A binder for this site on a bacterial antibiotic biosynthesis monooxygenase had to cover hydrophobic side chains on the target's helices while accommodating the charged and polar groups around them, some on neighboring strands and loops. The starting design was a helical minibinder of 63 residues.

Target sequence: MSITRINEFHAKDGRADDLRKFLTSVIPAIESSAGCQSCQLLQSLDDPTRLVVVETWESVEAHQTAVKSIPPNNFAEIMKMLAETPKSAYFRSCDGK

Starting binder: MSEELREIIEALLPAYEEAAKNKDDFEIKLYGRVLEDMMKAASEEEQKEIRKMMKEILKKYSQ

A model of the two together, with the target as the first chain:
């Protein structure tokens, strides 16, 4: 049964394009991780500084294992671009998809 | 420490604190690992100060 991880990011003023480009650049590595089923980057139409990454994983454990492999510098680069701490949570599908 | 490293540490500490506040073990370990790795570029005295702040954060939310 798959699990969805939703990550919400709020870029600093003037950094939205930098954040979008950086997140776009790391998606192939996320998609290649064991247990990743999909990864999609979304940008709010109402507020371009708000970006969301929606990932599906075989399990919570698969997601957590993959996160441990991410280079610390990638986290540091994202964090420098943010106006506030990212908000992330796990979800399961209510319709079986 | 460099201005870039200072900016990184100052962004990571609030994330570490939010994880501790929420009792989110996964995120505490994640941000703790990233902080430990990033601070290696700082002086030993600066590293000691950052670890003290991390310890104080964990104590603040330990109950």
């Amino acid at each position: 049964m798959s699990i969805t991880r939703i990550n919400e990011f709020h870029a600093k003023d003037g950094r939205a394009d930098d954040l979008r480009k950086f997140l776009t650049s790391v998606i192939p590595a996320i998609e290649s991780s064991a247990g990743c089923q999909s990864c999609q980057l979304l940008q709010s139409l109402d507020d371009p500084t708000r970006l969301v990454v929606v990932e599906t994983w075989e399990s919570v454990e698969a997601h957590q294992t993959a996160v441990k492999s991410i280079p610390p510098n990638n986290f540091a680069e994202i964090m420098k671009m943010l106006a506030e701490t990212p908000k992330s949570a796990y979800f399961r599908s209510c319709d079986g998809k | 420490m460099s201005e870039e490293l200072r900016e990184i540490i100052e962004a990571l500490l609030p994330a570490y604190e939010e994880a501790a506040k929420n009792k989110d073990d996964f995120e505490i370990k994640l941000y703790g690992r990233v902080l430990e790795d990033m601070m290696k570029a700082a002086s030993e005295e600066e590293q000691k100060e950052i670890r003290k702040m991390m310890k104080e954060i964990l104590k603040k939310y330990s109950q």

Every structure and binding effect described here came from computational prediction, and none was measured.

Initially, the binder's first helix lay against target A76, M79 and K80, while its second covered V67, P72 and F75 and reached R5. Each round made replacements in the parent, meaning the best design up to that point.

## Round 1: E18V

Binder E18, in the first helix, had no steady contact with the target. With E18V in place, the binder was predicted to bind better, and it became the parent. The valine packed against target T85, probably because a compact nonpolar group suited the threonine's methyl better than a flexible carboxylate did.

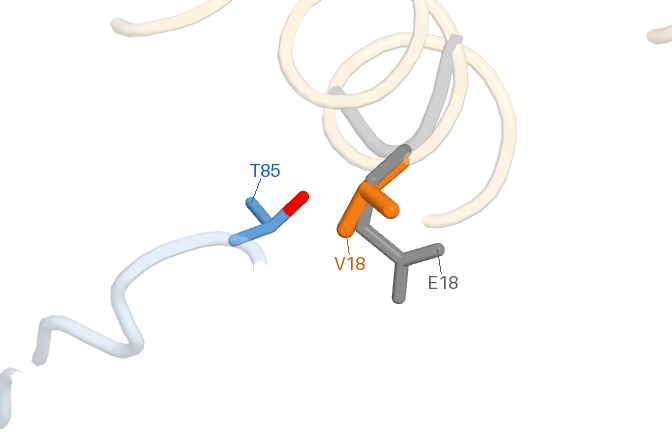
E18V beside target T85, with the old side chain gray, the new one orange and target residues blue. Throughout, dashed lines are the polar contacts of just the one model drawn; a bond that most other predictions lack is treated as absent in the text.

## Round 2: E27D

Binder E27, in the second helix, formed a salt bridge with target R5. E27D made for a worse predicted binder and was dropped. Aspartate kept the charge but lost the bridge, presumably because it was one methylene too short. Nearby, binder F26 traded target H63 for K68.

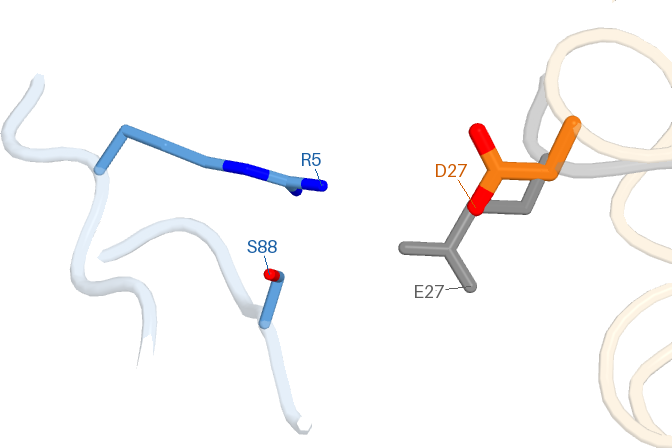
E27D with target R5 and S88.

## Round 3: D37S

Binder D37, in the second helix, rested against target P72. The D37S variant's predicted affinity was higher than the parent's, so it was carried forward. Serine kept the same contact, leaving the gain unexplained by packing, although removing a charge beside the nonpolar proline ring may have helped.

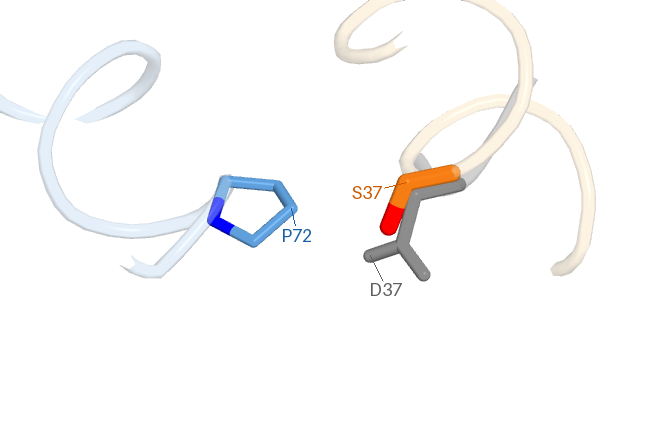
D37S beside target P72.

## Round 4: P14S/A15H/R33F/S37I

In the binder's first helix, P14 grazed target T85, and A15 grazed M79 and T85. In its second, R33 hydrogen-bonded to the backbone of target V67 and leaned on K68, while S37 met P72. The binder bearing P14S/A15H/R33F/S37I was predicted to stick far worse than the parent, which stayed. No reliable bound arrangement emerged, and no single replacement could be blamed.

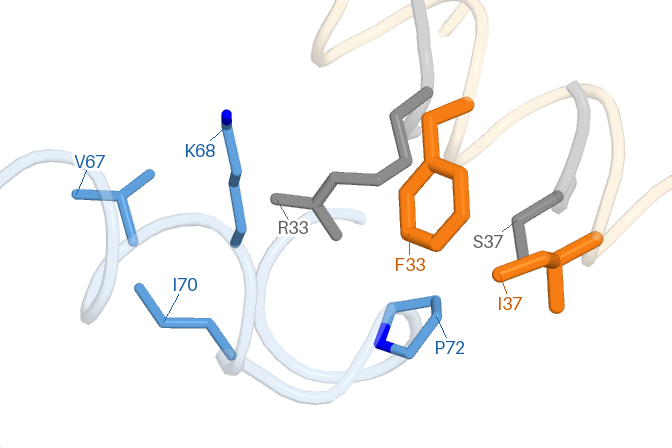
R33F/S37I with target V67, K68, I70 and P72.

## Round 5: P14F

Binder P14 only brushed target T85. The modeled complex suggested that P14F greatly loosened binding, and it was discarded. Phenylalanine made no more of T85 than proline had. Elsewhere, binder M38 lost target P72, while binder E4 gained packing on target K80 and moved away from E77. These shifts did not clearly explain so large a loss.

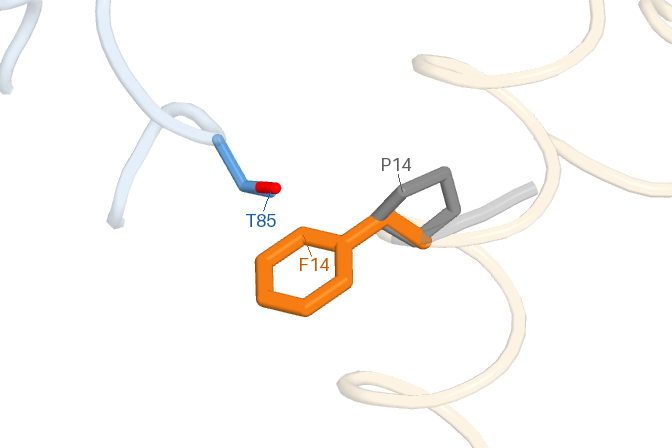
P14F beside target T85.

## Round 6: M38L

Binder M38, in the second helix, lay across target P72, N73 and A76. M38L sent predicted binding far below the parent's and was not kept. Leucine held only P72, although binder L12 picked up target M79. The shorter, branched side chain apparently lacked methionine's reach, which may have mattered in this parent.

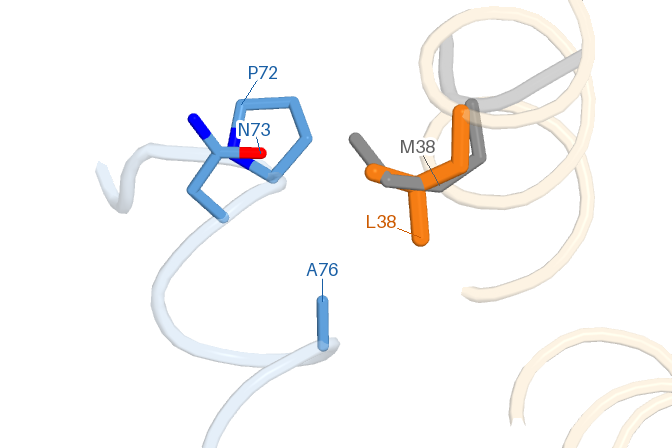
M38L with target P72, N73 and A76.

## Round 7: L30W

Binder L30, in the second helix, sat against target V67 and F75. With L30W in place, the binder was expected to bind far worse, so the parent stood. Tryptophan kept both contacts and added target I70, but binder F26 lost target H63, and binder R33 lost its backbone hydrogen bond. The bulky ring probably gained its packing by displacing its neighbors.

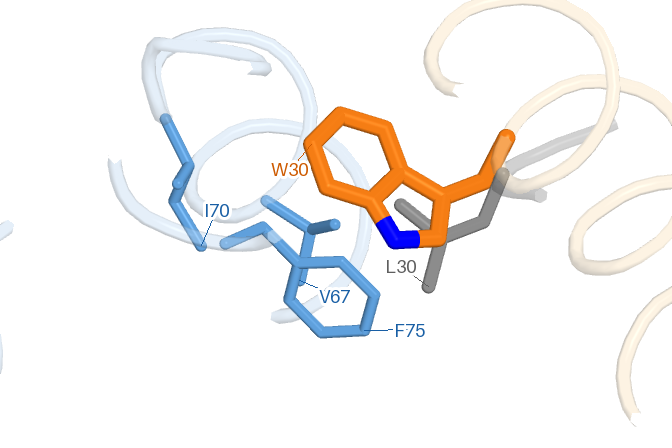
L30W with target V67, I70 and F75.

## Round 8: R33L

Binder R33 donated a hydrogen bond to the backbone of target V67 and packed against K68. R33L made for a worse binder in the prediction and was set aside. Leucine found no steady contact, likely because it had neither arginine's length nor its donor groups.

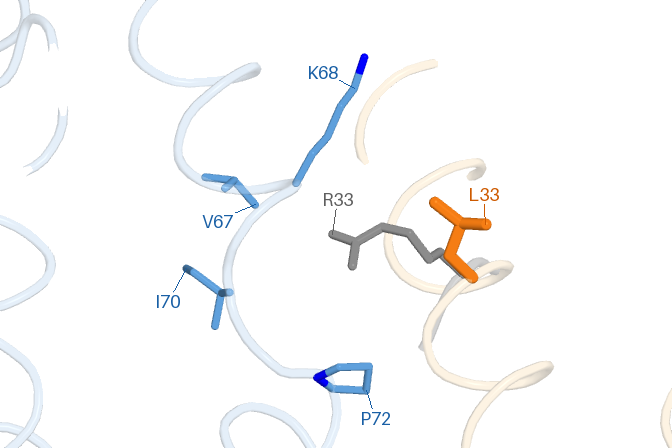
R33L with target V67, K68, I70 and P72.

## Round 9: E27M

E27M replaced the binder glutamate that paired with target R5. The variant's computed affinity seemed about the same as the parent's, and glutamate was retained. Methionine only skimmed target R5 and S88. The salt bridge was evidently replaceable, though the contacts did not reveal what compensated for it.

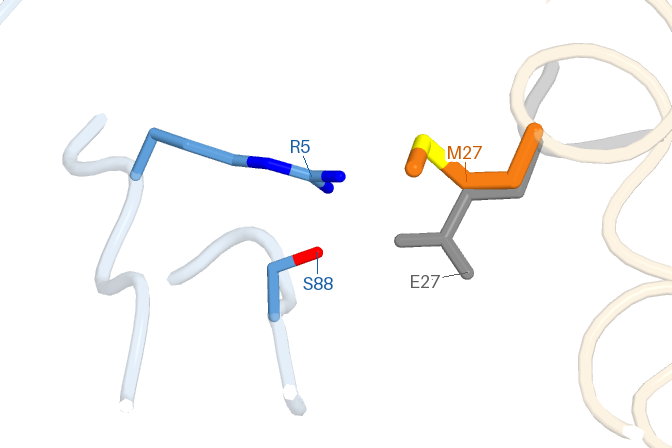
E27M with target R5 and S88.

## Round 10: A15Q

Binder A15 lightly touched target M79 and T85. The binder bearing A15Q was predicted to stick far worse than the parent and was dropped. Glutamine packed against target M79, T85 and P86, but the second helix's contacts shifted: binder F26 lost target H63, binder M38 lost target A76, and binder R33 moved its hydrogen bond to the backbone of target K68. The larger residue may have acted as a wedge.

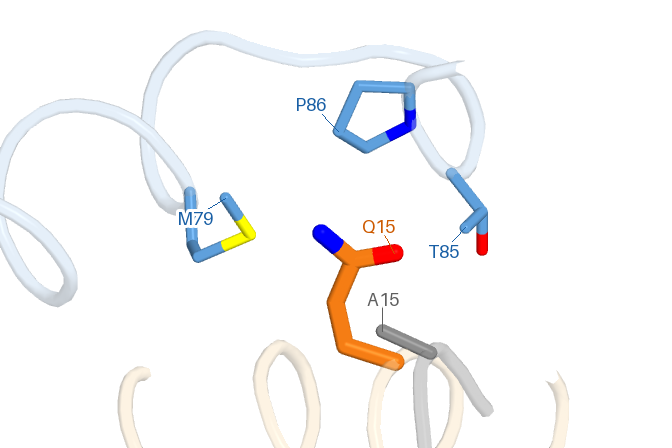
A15Q with target M79, T85 and P86.

## Round 11: E27D

E27D again shortened the binder's salt-bridge partner for target R5, in a parent now carrying S37. The modeled complex suggested looser binding, so the parent was unchanged. As before, aspartate seemed unable to reach R5, and binder F26 swapped target H63 for K68. Binder R33 also lost its backbone hydrogen bond.

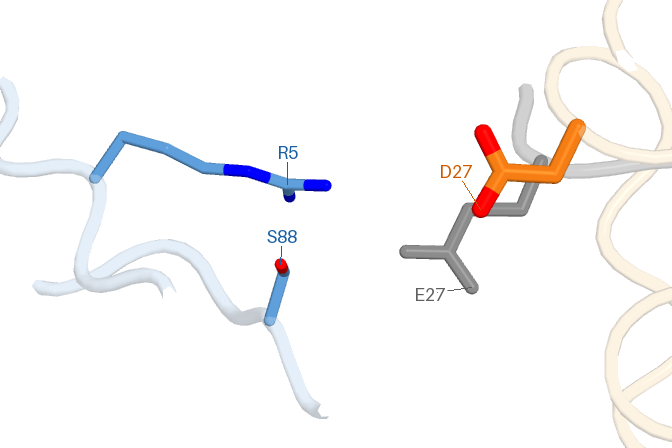
E27D near target R5 and S88.

## Round 12: E7S/P14A/L30K/M38L

Binder E7, in the first helix, formed a salt bridge with target K12, and binder P14 grazed target T85. Binder L30 covered target V67 and F75, while binder M38 spanned target P72, N73 and A76. With E7S/P14A/L30K/M38L, predicted binding went up, and all four replacements entered the parent.

S7 had no steady contact, A14 still grazed T85, and L38 held only P72. K30 preserved the packing on V67 and F75, presumably through its methylenes, despite bringing a positive charge near target R5. Binder E4, L12 and F26 gained packing on target K80, M79 and R5, respectively. No single replacement could be credited, but M38L had been very unfavorable alone, so its cost was apparently either outweighed or altered by the others.

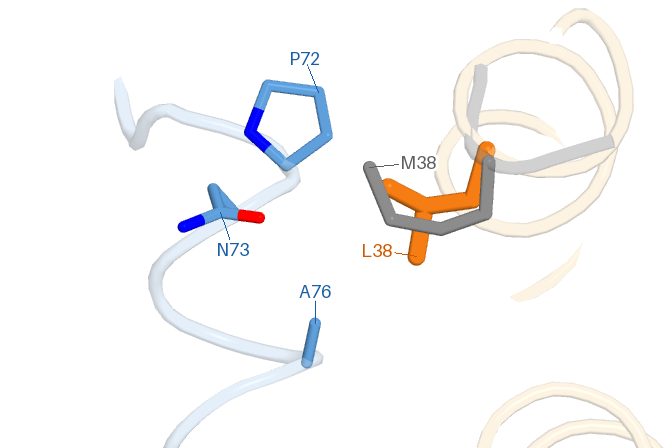
M38L with target P72, N73 and A76.

## Round 13: E27Q

Binder E27 still paired with target R5 in the new parent. With E27Q in place, the binder was predicted to bind far worse, and it was not kept. It could not be placed confidently on the target. Losing the charge was not a sufficient explanation, since methionine had been tolerated earlier, but the acid may have become more important once binder K30 sat near R5.

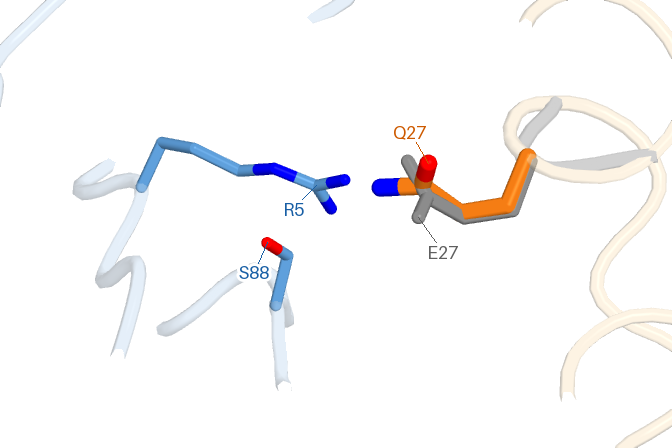
E27Q, laid onto the earlier design's pose, with target R5 and S88.

## Round 14: V34D

Binder V34, in the second helix, packed against target F75. V34D made for a far worse predicted binder and was discarded. There was no dependable bound structure to inspect, but burying a carboxylate against an aromatic ring would likely have carried a heavy desolvation cost.

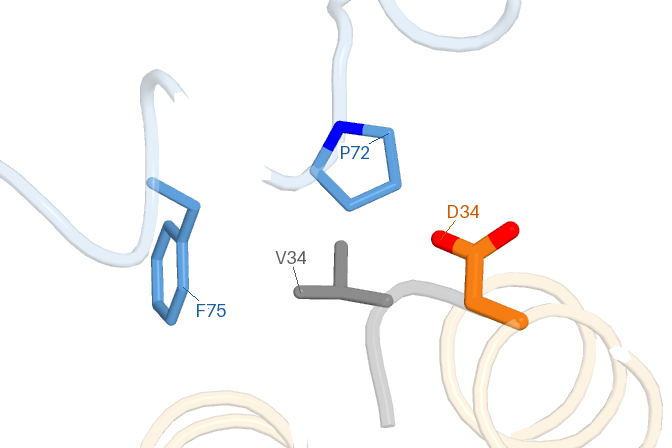
V34D with target P72 and F75.

## Round 15: F26M

Binder F26, in the second helix, contacted target R5, H63, Q64 and V67. The F26M variant's computed affinity was far lower than the parent's, so phenylalanine stayed. Methionine retained Q64 and V67 but lost R5 and H63, suggesting that a thin, flexible chain could not substitute for the broad ring.

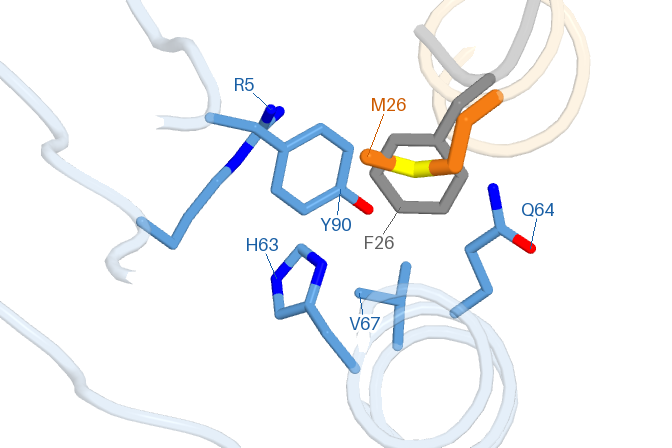
F26M with target R5, H63, Q64, V67 and Y90.

## Round 16: F26E

F26E put an acid in place of the same binder ring, beside target R5, H63, Q64 and V67. This variant was predicted to stick far worse than the parent and was also dropped. It had no convincing placement. Any attraction to R5 probably failed to repay the lost aromatic packing.

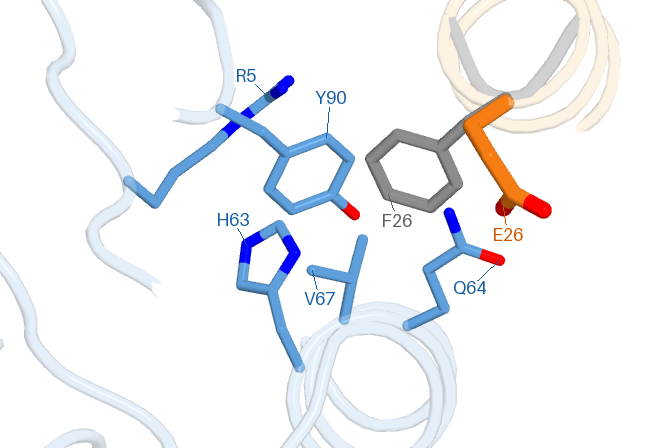
F26E, laid onto the earlier design's pose, with target R5, H63, Q64, V67 and Y90.

## Round 17: I8L

Binder I8, in the first helix, rested on target A76 and K80. The modeled complex suggested that I8L loosened binding, and isoleucine was kept. Leucine touched M79 and K80 instead, while binder E4 lost its salt bridge and packing with K80, and binder A11 lost M79. Moving the branch point apparently disturbed how this helix sat.

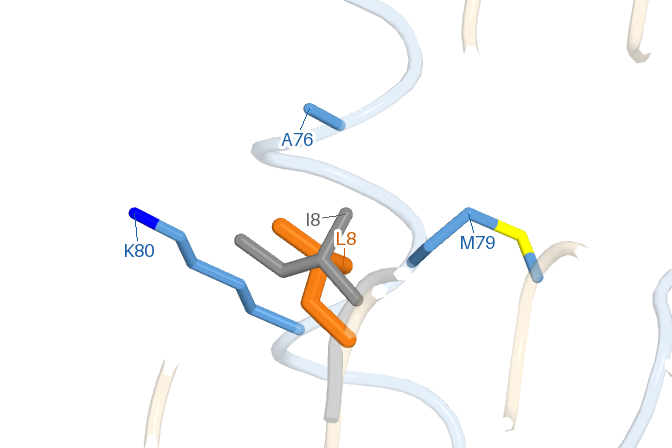
I8L with target A76, M79 and K80.

## Round 18: L12F

Binder L12, in the first helix, packed against target M79. L12F brought predicted binding down, and the parent stood. The ring reached target F75 and A76 as well as M79, but binder E4, I8 and V18 lost packing on target K80, A76 and T85, respectively. Extra bulk may have propped the helix away.

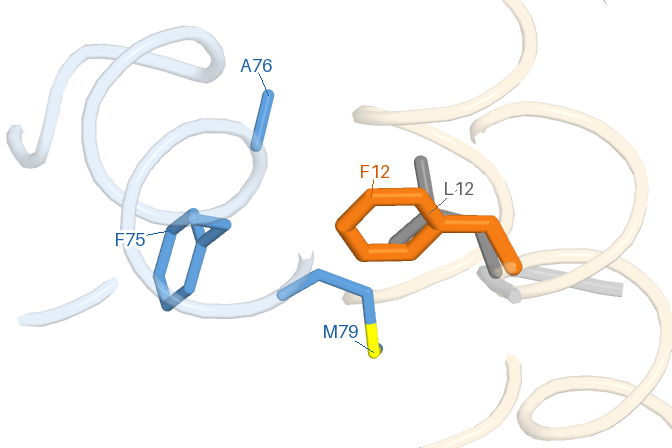
L12F with target F75, A76 and M79.

## Round 19: A14N

Binder A14 made only glancing contact with target T85. With A14N in place, the binder was expected to bind about as well as the parent, and alanine remained. Asparagine formed a hydrogen bond to T85, which perhaps merely replaced bonds to water.

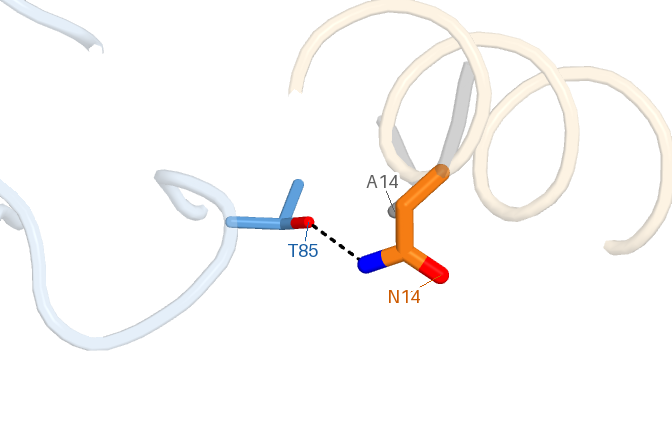
A14N beside target T85.

## What the predictions favored

The best design was the parent from round 12, carrying E7S/P14A/E18V/L30K/D37S/M38L. It was predicted to bind far better than the start, with a confidently modeled interface.

Final binder: MSEELRSIIEALLAAYEVAAKNKDDFEIKKYGRVLESLMKAASEEEQKEIRKMMKEILKKYSQ

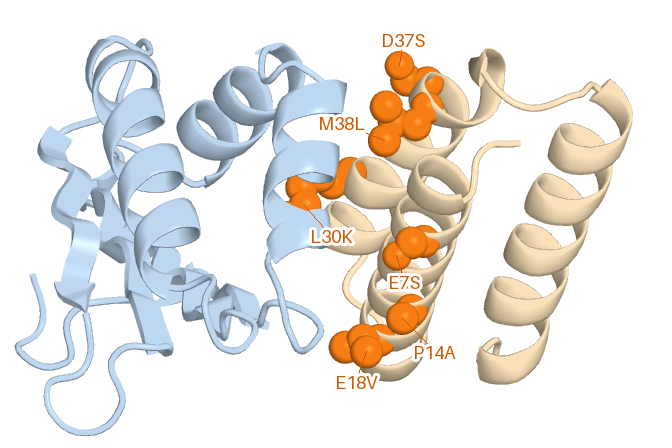
The final complex, with the target pale blue, the binder pale orange and side chains that differ from the start as orange spheres.

On the binder's second helix, the predictions favored an aromatic ring at 26 against target R5, H63, Q64 and V67, and a nonpolar valine at 34 against target F75. Arginine was preferred to leucine at 33, beside target K68. Glutamate was the safest partner for target R5 at 27, although methionine matched it in an earlier parent. Serine suited 37, beside target P72, while lysine at 30 and leucine at 38 were supported only as part of a combination.

On the first helix, the predictions favored modest hydrophobic residues, with binder I8, A11, L12 and V18 lining target A76, M79, K80 and T85, and binder E4 pairing with K80. They disfavored large rings at binder positions 12, 14 and 30, glutamine at 15, acids at 26 and 34, and aspartate or glutamine at 27. Added local contact repeatedly failed to improve predicted binding when established contacts elsewhere were lost.